Client: Which surface of the target does this antibody Fv cover? The target is a resolvase/invertase-type recombinase catalytic domain-containing protein from Oscillospiraceae.

Target sequence: MSATSLPRKRGERMAAPKRVWLYGRIDRGGTNQVLDCQMEYLRCWAKEQGWVIAGETREIRSGISPDRPGLRDVTQAAAEGWMDAVVIKSMTRLCRNYLDTYAYINRLQELGVSLVSIKDQAILTAFTICL

Starting design: VH: EVQLVQSGAEVKKPGASVKVSCKASGYTSDYRMMHWVRQAPGQGLEWIGGIFLDSGFAIYRRKFQGRVTMTADTSTSTVYMELSSLRSEDTAVYYCARSLKGALDYWGQGTLVTVSS VL: DVQVTQSPSSLSASVGDRVTITCRSSQSALARRGRDRLSWYLHKPGKAPQLLIYEASNRASGVPDRFSGSGSGTDFTLTISSLQPEDFATYYCMQNLLPPLTFGQGTKVEIK

Predicted starting complex, target first:
Amino acid sequence: MSATSLPRKRGERMAAPKRVWLYGRIDRGGTNQVLDCQMEYLRCWAKEQGWVIAGETREIRSGISPDRPGLRDVTQAAAEGWMDAVVIKSMTRLCRNYLDTYAYINRLQELGVSLVSIKDQAILTAFTICL
Amino acid sequence: EVQLVQSGAEVKKPGASVKVSCKASGYTSDYRMMHWVRQAPGQGLEWIGGIFLDSGFAIYRRKFQGRVTMTADTSTSTVYMELSSLRSEDTAVYYCARSLKGALDYWGQGTLVTVSS
Amino acid sequence: DVQVTQSPSSLSASVGDRVTITCRSSQSALARRGRDRLSWYLHKPGKAPQLLIYEASNRASGVPDRFSGSGSGTDFTLTISSLQPEDFATYYCMQNLLPPLTFGQGTKVEIK
């Protein structure tokens, strides 16, 4: 059995459709109904882009600390290799300050995962390109 | 290194529930999902679902949605899978497995669950 | 869901034979970072499954070098270059590109 084992140059090498993990967060004092709206917004956006939704994570929690269960779950799912990007509504859904946000984006990048912020796409596109 | 030790075999009647445990030891700090996979007699391997250890959030295969519950006790490094409304088709060996980068590299010894009247 | 289909369902072979098992994915298993999300497992009755190959072609630790994986995208192959008596088992491919994780139906390798 010769030479049939590695068709790297054929159509089989086309990458899978973009896989995204949706992340929604609202501050303490919010309701599940408000978070449901955020998650539905993310789902609709991803579907409009033709992206495959690999999973979703949602939480009602302060954005002050990046060390929170929801982000840890996203990081673990990223480490499983299930996503190409995390999708959020805006940068404030991730962390309240830019230093923590930048650190988390770098962590995702180490796992091969980019961040898509729907309301802030120009910033994220520039950051991703520089990488 | 990582060892996954599961609870013993179970015999159940149709309609009952079963709860299988999986205790991890020798764990490093690299985070993983714990997965559950089963094999019915004469059948192949079937993924049931998985659970994120830190939050306890679980993802289930659609076929099992509504009948399976996975939980984690981080203080004892133990994960549980409970399957309810058992049928004879649920007779299988149930495995827990941990992944690194999505590959299932450590497996428990398996737990035989027999559902018979 | 991503489906994977193995061929053949079973085969008989002699010790020393070269054995080839194929796995086809219903969609490309190649992640955008260039890694195929396809793994191979060996399973013997009464024992836990054992990881053989991850990311289509990487041999897991402790796995003999007679086992090799190849292919990319939708078509993958597990090859056993010289079948040994202990290789009598059922082999599974699994995709881990997207949940739910899905296995092929299995290939039973029987020693003649």

Consultant: It covers a helical face bearing Asp73, Gln76 and Glu80, the following loop with Trp82 and Asp84, and an N-terminal stretch around Ala16 and Arg19. All structures and binding outcomes here are computed predictions, not laboratory measurements. Numbering is sequential along each chain; binder residues are marked VH or VL, and the rest are the target's.

Client: What does VL proline 99 to asparagine do? The proline, in CDR-L3, rests against Trp82.

Consultant: This variant comes out ahead in the prediction and becomes the baseline. The asparagine still meets Trp82, but the pose shifts. VH Trp47 now reaches Trp82, VH Ser55 moves its hydrogen bond from Asp73 to Gln76, and VL Leu98 leaves Val52 and Ala54. The gain may come from this reseating.

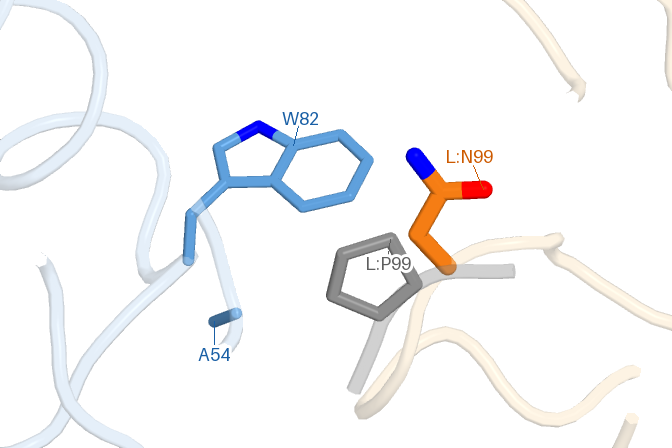
VL proline 99 to asparagine near Ala54 and Trp82, with the old side chain gray, the new orange and target residues blue. These views use one predicted model apiece and draw its polar contacts as dashes; the text follows the consensus of the predictions, so the two can differ.

Client: And VL alanine 29 to leucine? That CDR-L1 alanine has no steady contact with the target.

Consultant: The prediction is about level, so alanine stays. Leucine finds no steady partner either, and contacts gained elsewhere, with Gly81 and Val52, bring no clear benefit.

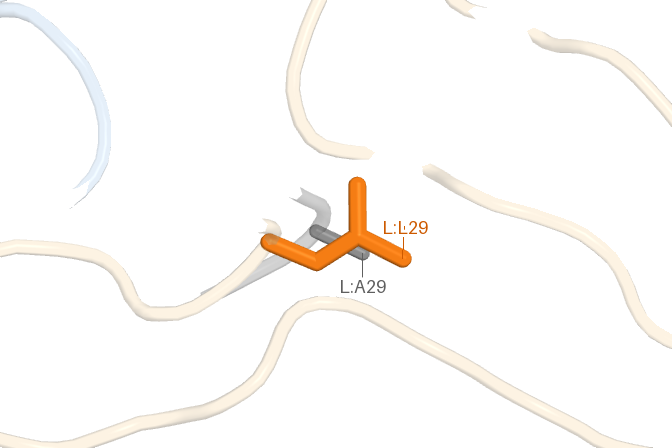
VL alanine 29 to leucine, with no target residue close enough to draw.

Client: VH Ser99, in CDR-H3, hydrogen-bonds to Glu80. How does serine 99 to asparagine fare?

Consultant: It comes out behind the baseline in the prediction. Asparagine also bonds to Glu80, but VH Met33 loses its packing there. The larger side chain probably disturbs the fit around the glutamate.

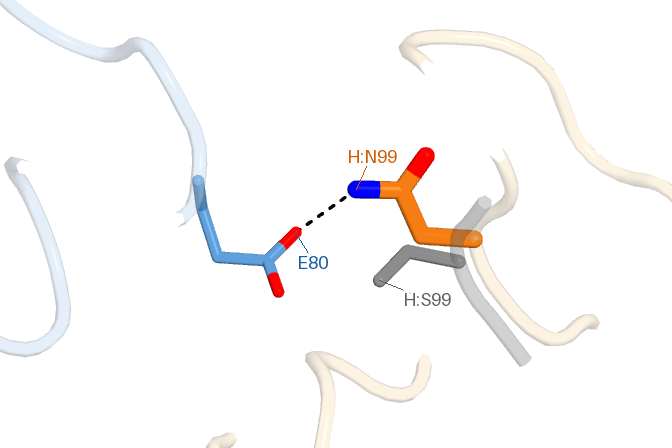
VH serine 99 to asparagine, beside Glu80.

Client: What about VH phenylalanine 57 to asparagine? The ring, in CDR-H2, lies against Trp21 and Asp73.

Consultant: The two come out roughly even, and the baseline stands. Asparagine only grazes Glu56, Thr57 and Asp73, but its neighbours may compensate. VH Phe52 reaches Trp21, VH Ser55 bonds to Asp73, and VH Asp54 trades its Gln76 hydrogen bond for a salt bridge with Arg72. Some packing on Glu80 is lost.

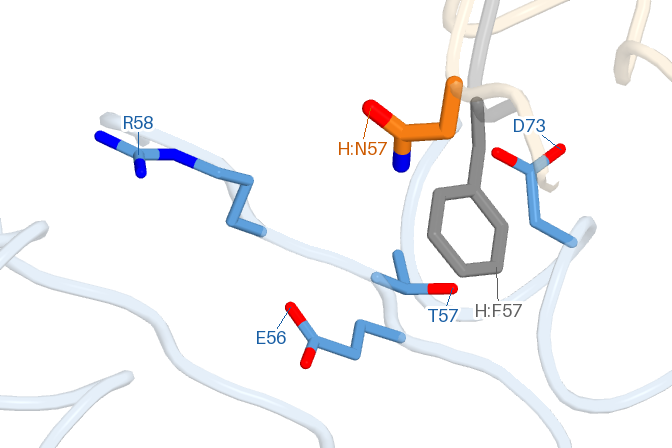
VH phenylalanine 57 to asparagine near Glu56, Thr57 and Asp73, with the old binder laid onto the new pose.

Client: And VH isoleucine 59 to valine, where CDR-H2 touches Trp82?

Consultant: That falls far behind in the prediction, with no reliable binding pose. Valine is just one carbon smaller, which suggests that packing against Trp82 needs isoleucine's full reach.

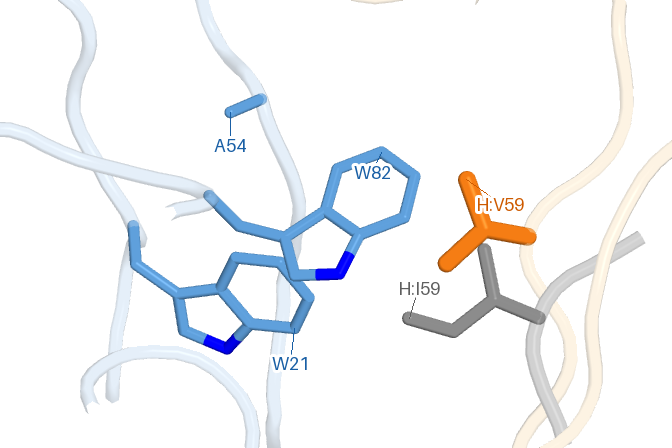
VH isoleucine 59 to valine, with Trp21, Ala54 and Trp82.

Client: VL Arg32, in CDR-L1, bonds to the Ala16 backbone and lies against Lys18 and Asp84. What happens with arginine 32 to serine?

Consultant: The prediction puts it ahead, so it joins VL Asn99 in the baseline. Serine sits against Asp84 and hydrogen-bonds to it through both side chain and backbone. VL Leu98 regains Val52, while VL Asn99 loses Trp82. A small polar group may suit Asp84 while sparing Lys18 a neighbouring positive charge.

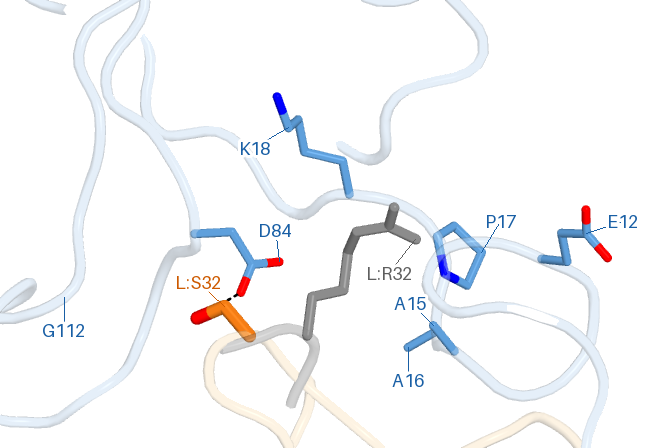
VL arginine 32 to serine, near Ala16, Lys18 and Asp84.

Client: What about VH serine 99 to tyrosine, replacing the serine that bonds to Glu80?

Consultant: This variant comes out far behind in the prediction, and no dependable pose emerges. Taken with asparagine, it suggests a tight space where the penalty grows with size.

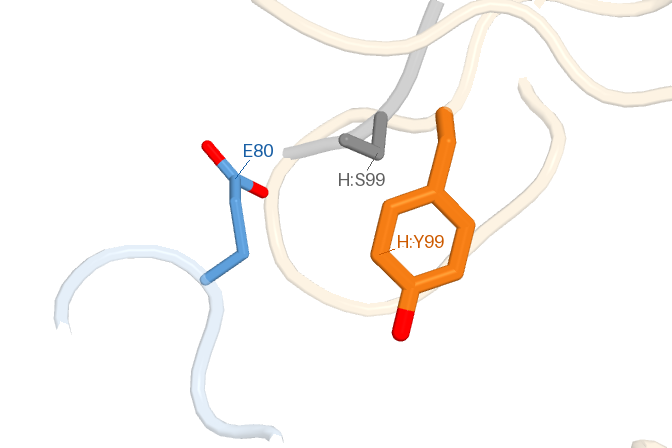
VH serine 99 to tyrosine, beside Glu80.

Client: VL Arg33, in CDR-L1, leans on Gly112. How does arginine 33 to tyrosine do?

Consultant: It lands far behind in the prediction. Tyrosine makes no lasting target contact, VL Ser32 loses its packing and backbone bond with Asp84, and VL Leu98 loses Val52. The rigid ring may be unable to lie where flexible arginine does, unsettling the loop.

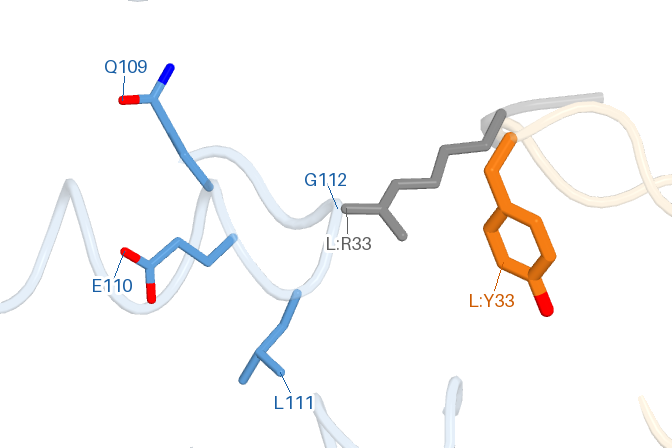
VL arginine 33 to tyrosine, near Glu110, Leu111 and Gly112.

Client: And VH phenylalanine 57 to leucine, at the ring touching Trp21 and Asp73?

Consultant: In the prediction, it comes out behind. Leucine keeps Asp73 but misses Trp21, and VL Leu97 loses Ala16. Since asparagine is tolerated, the ring itself seems dispensable; the difference may be that here no neighbour takes over Trp21.

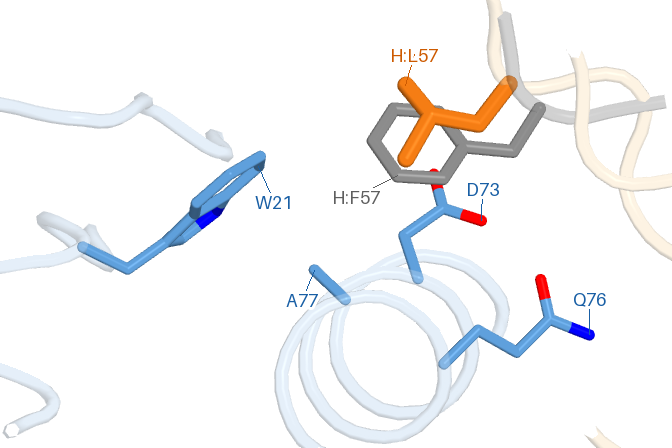
VH phenylalanine 57 to leucine, with Trp21, Asp73 and Gln76.

Client: What does VL arginine 33 to histidine do at the Gly112 contact?

Consultant: It comes out behind in the prediction, so arginine stays. Histidine touches Gly112 and hydrogen-bonds to its backbone, and VL Asn99 regains Trp82. As with tyrosine, though, VL Ser32 loses its backbone bond to Asp84. A disturbed loop or the lost charge may matter, but the contacts alone don't settle it.

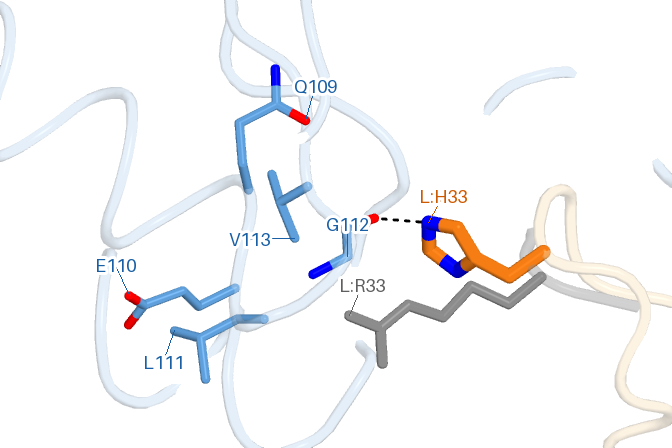
VL arginine 33 to histidine, near Leu111, Gly112 and Val113.

Client: VH Tyr31, in CDR-H1, covers Gln76 and Ala79. What about tyrosine 31 to alanine?

Consultant: The prediction is essentially unchanged, and the baseline keeps tyrosine. Alanine merely brushes Gln76, so the ring's packing apparently adds little in this setting.

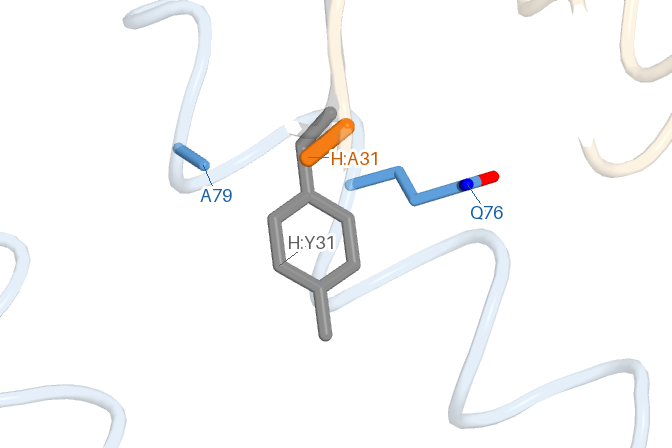
VH tyrosine 31 to alanine, with Gln76 and Ala79.

Client: And VH methionine 33 to alanine, in the same loop? The methionine touches both Glu80 and Trp82.

Consultant: That substitution drops far behind in the prediction, leaving no trustworthy pose. Removing the long nonpolar side chain probably opens a gap beside both target residues.

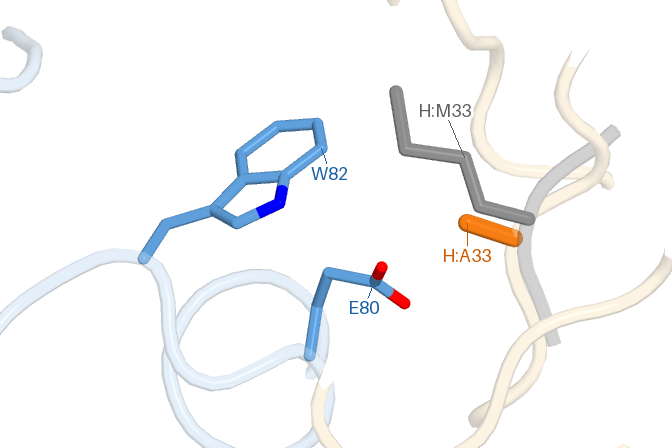
VH methionine 33 to alanine, with Glu80 and Trp82.

Client: VL Leu98, in CDR-L3, sits against Arg19 and Val52. How does leucine 98 to aspartate fare?

Consultant: It comes out far behind, and the prediction gives no convincing pose. Aspartate could in principle pair with Arg19, but the site seems to need nonpolar packing, and partly burying a charge is costly.

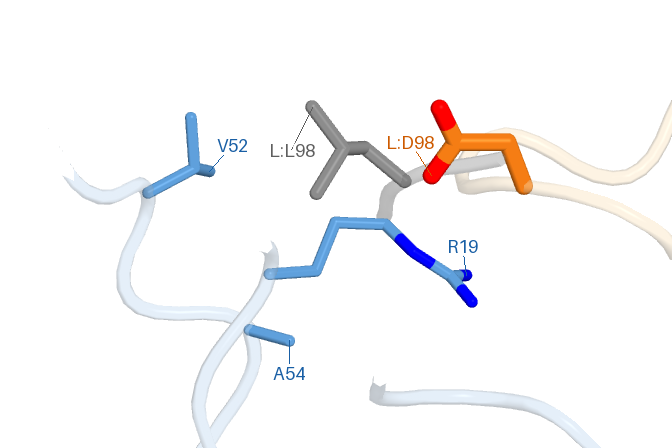
VL leucine 98 to aspartate, with Arg19, Val52 and Ala54.

Client: What about VH glycine 102 to leucine? In the baseline, this CDR-H3 glycine only skims Glu80.

Consultant: The variant comes out ahead in the prediction and becomes the baseline. Leucine fits against Glu80 and Trp82, and its backbone hydrogen-bonds to Glu80. VH Met33 and VH Lys101 gain backbone bonds to Glu80 too, and VH Tyr31 reaches Thr75. Filling this space seems to outweigh the losses: VL Ser32's packing and backbone bond with Asp84, and VL Arg37's contact with Gly81.

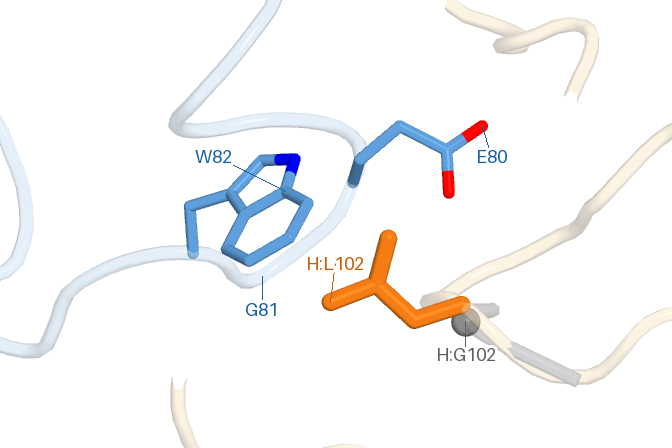
VH glycine 102 to leucine, with Glu80, Gly81 and Trp82.

Client: Which design is best overall?

Consultant: The one combining VL proline 99 to asparagine, VL arginine 32 to serine and VH glycine 102 to leucine. It comes out far ahead of the start in the prediction, with a confidently modelled interface.

Final design: VH: EVQLVQSGAEVKKPGASVKVSCKASGYTSDYRMMHWVRQAPGQGLEWIGGIFLDSGFAIYRRKFQGRVTMTADTSTSTVYMELSSLRSEDTAVYYCARSLKLALDYWGQGTLVTVSS VL: DVQVTQSPSSLSASVGDRVTITCRSSQSALASRGRDRLSWYLHKPGKAPQLLIYEASNRASGVPDRFSGSGSGTDFTLTISSLQPEDFATYYCMQNLLNPLTFGQGTKVEIK

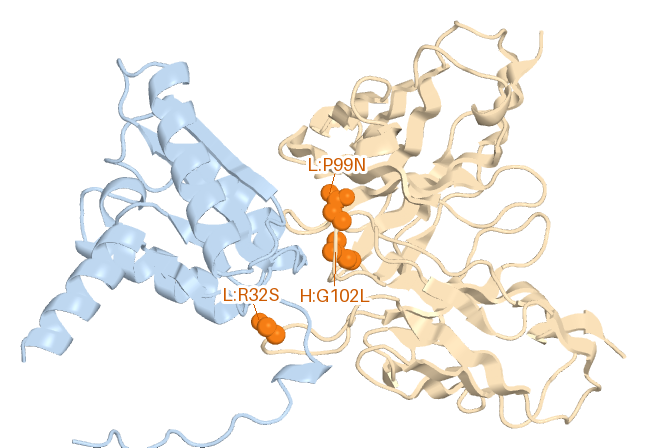
The final complex, with the target pale blue, the binder pale orange and the substituted side chains as orange spheres.

Client: So what does this target want from a binder?

Consultant: The predictions favor a close fit around Glu80 and Trp82. Glu80 takes hydrogen bonds from small VH Ser99 and nearby backbone. Trp82 wants nonpolar side chains with enough reach: VH Met33, VH Ile59 and VH Leu102, alongside VH Trp47 and VL Leu101. Elsewhere, they favor leucine at VL 98 against Arg19, continued cover for Trp21, polar asparagine at VL 99, small serine at VL 32 and arginine at VL 33.

They argue against enlarging VH 99, shortening VH 33 or VH 59, and placing leucine at VH 57, an acid at VL 98 or a ring at VL 33.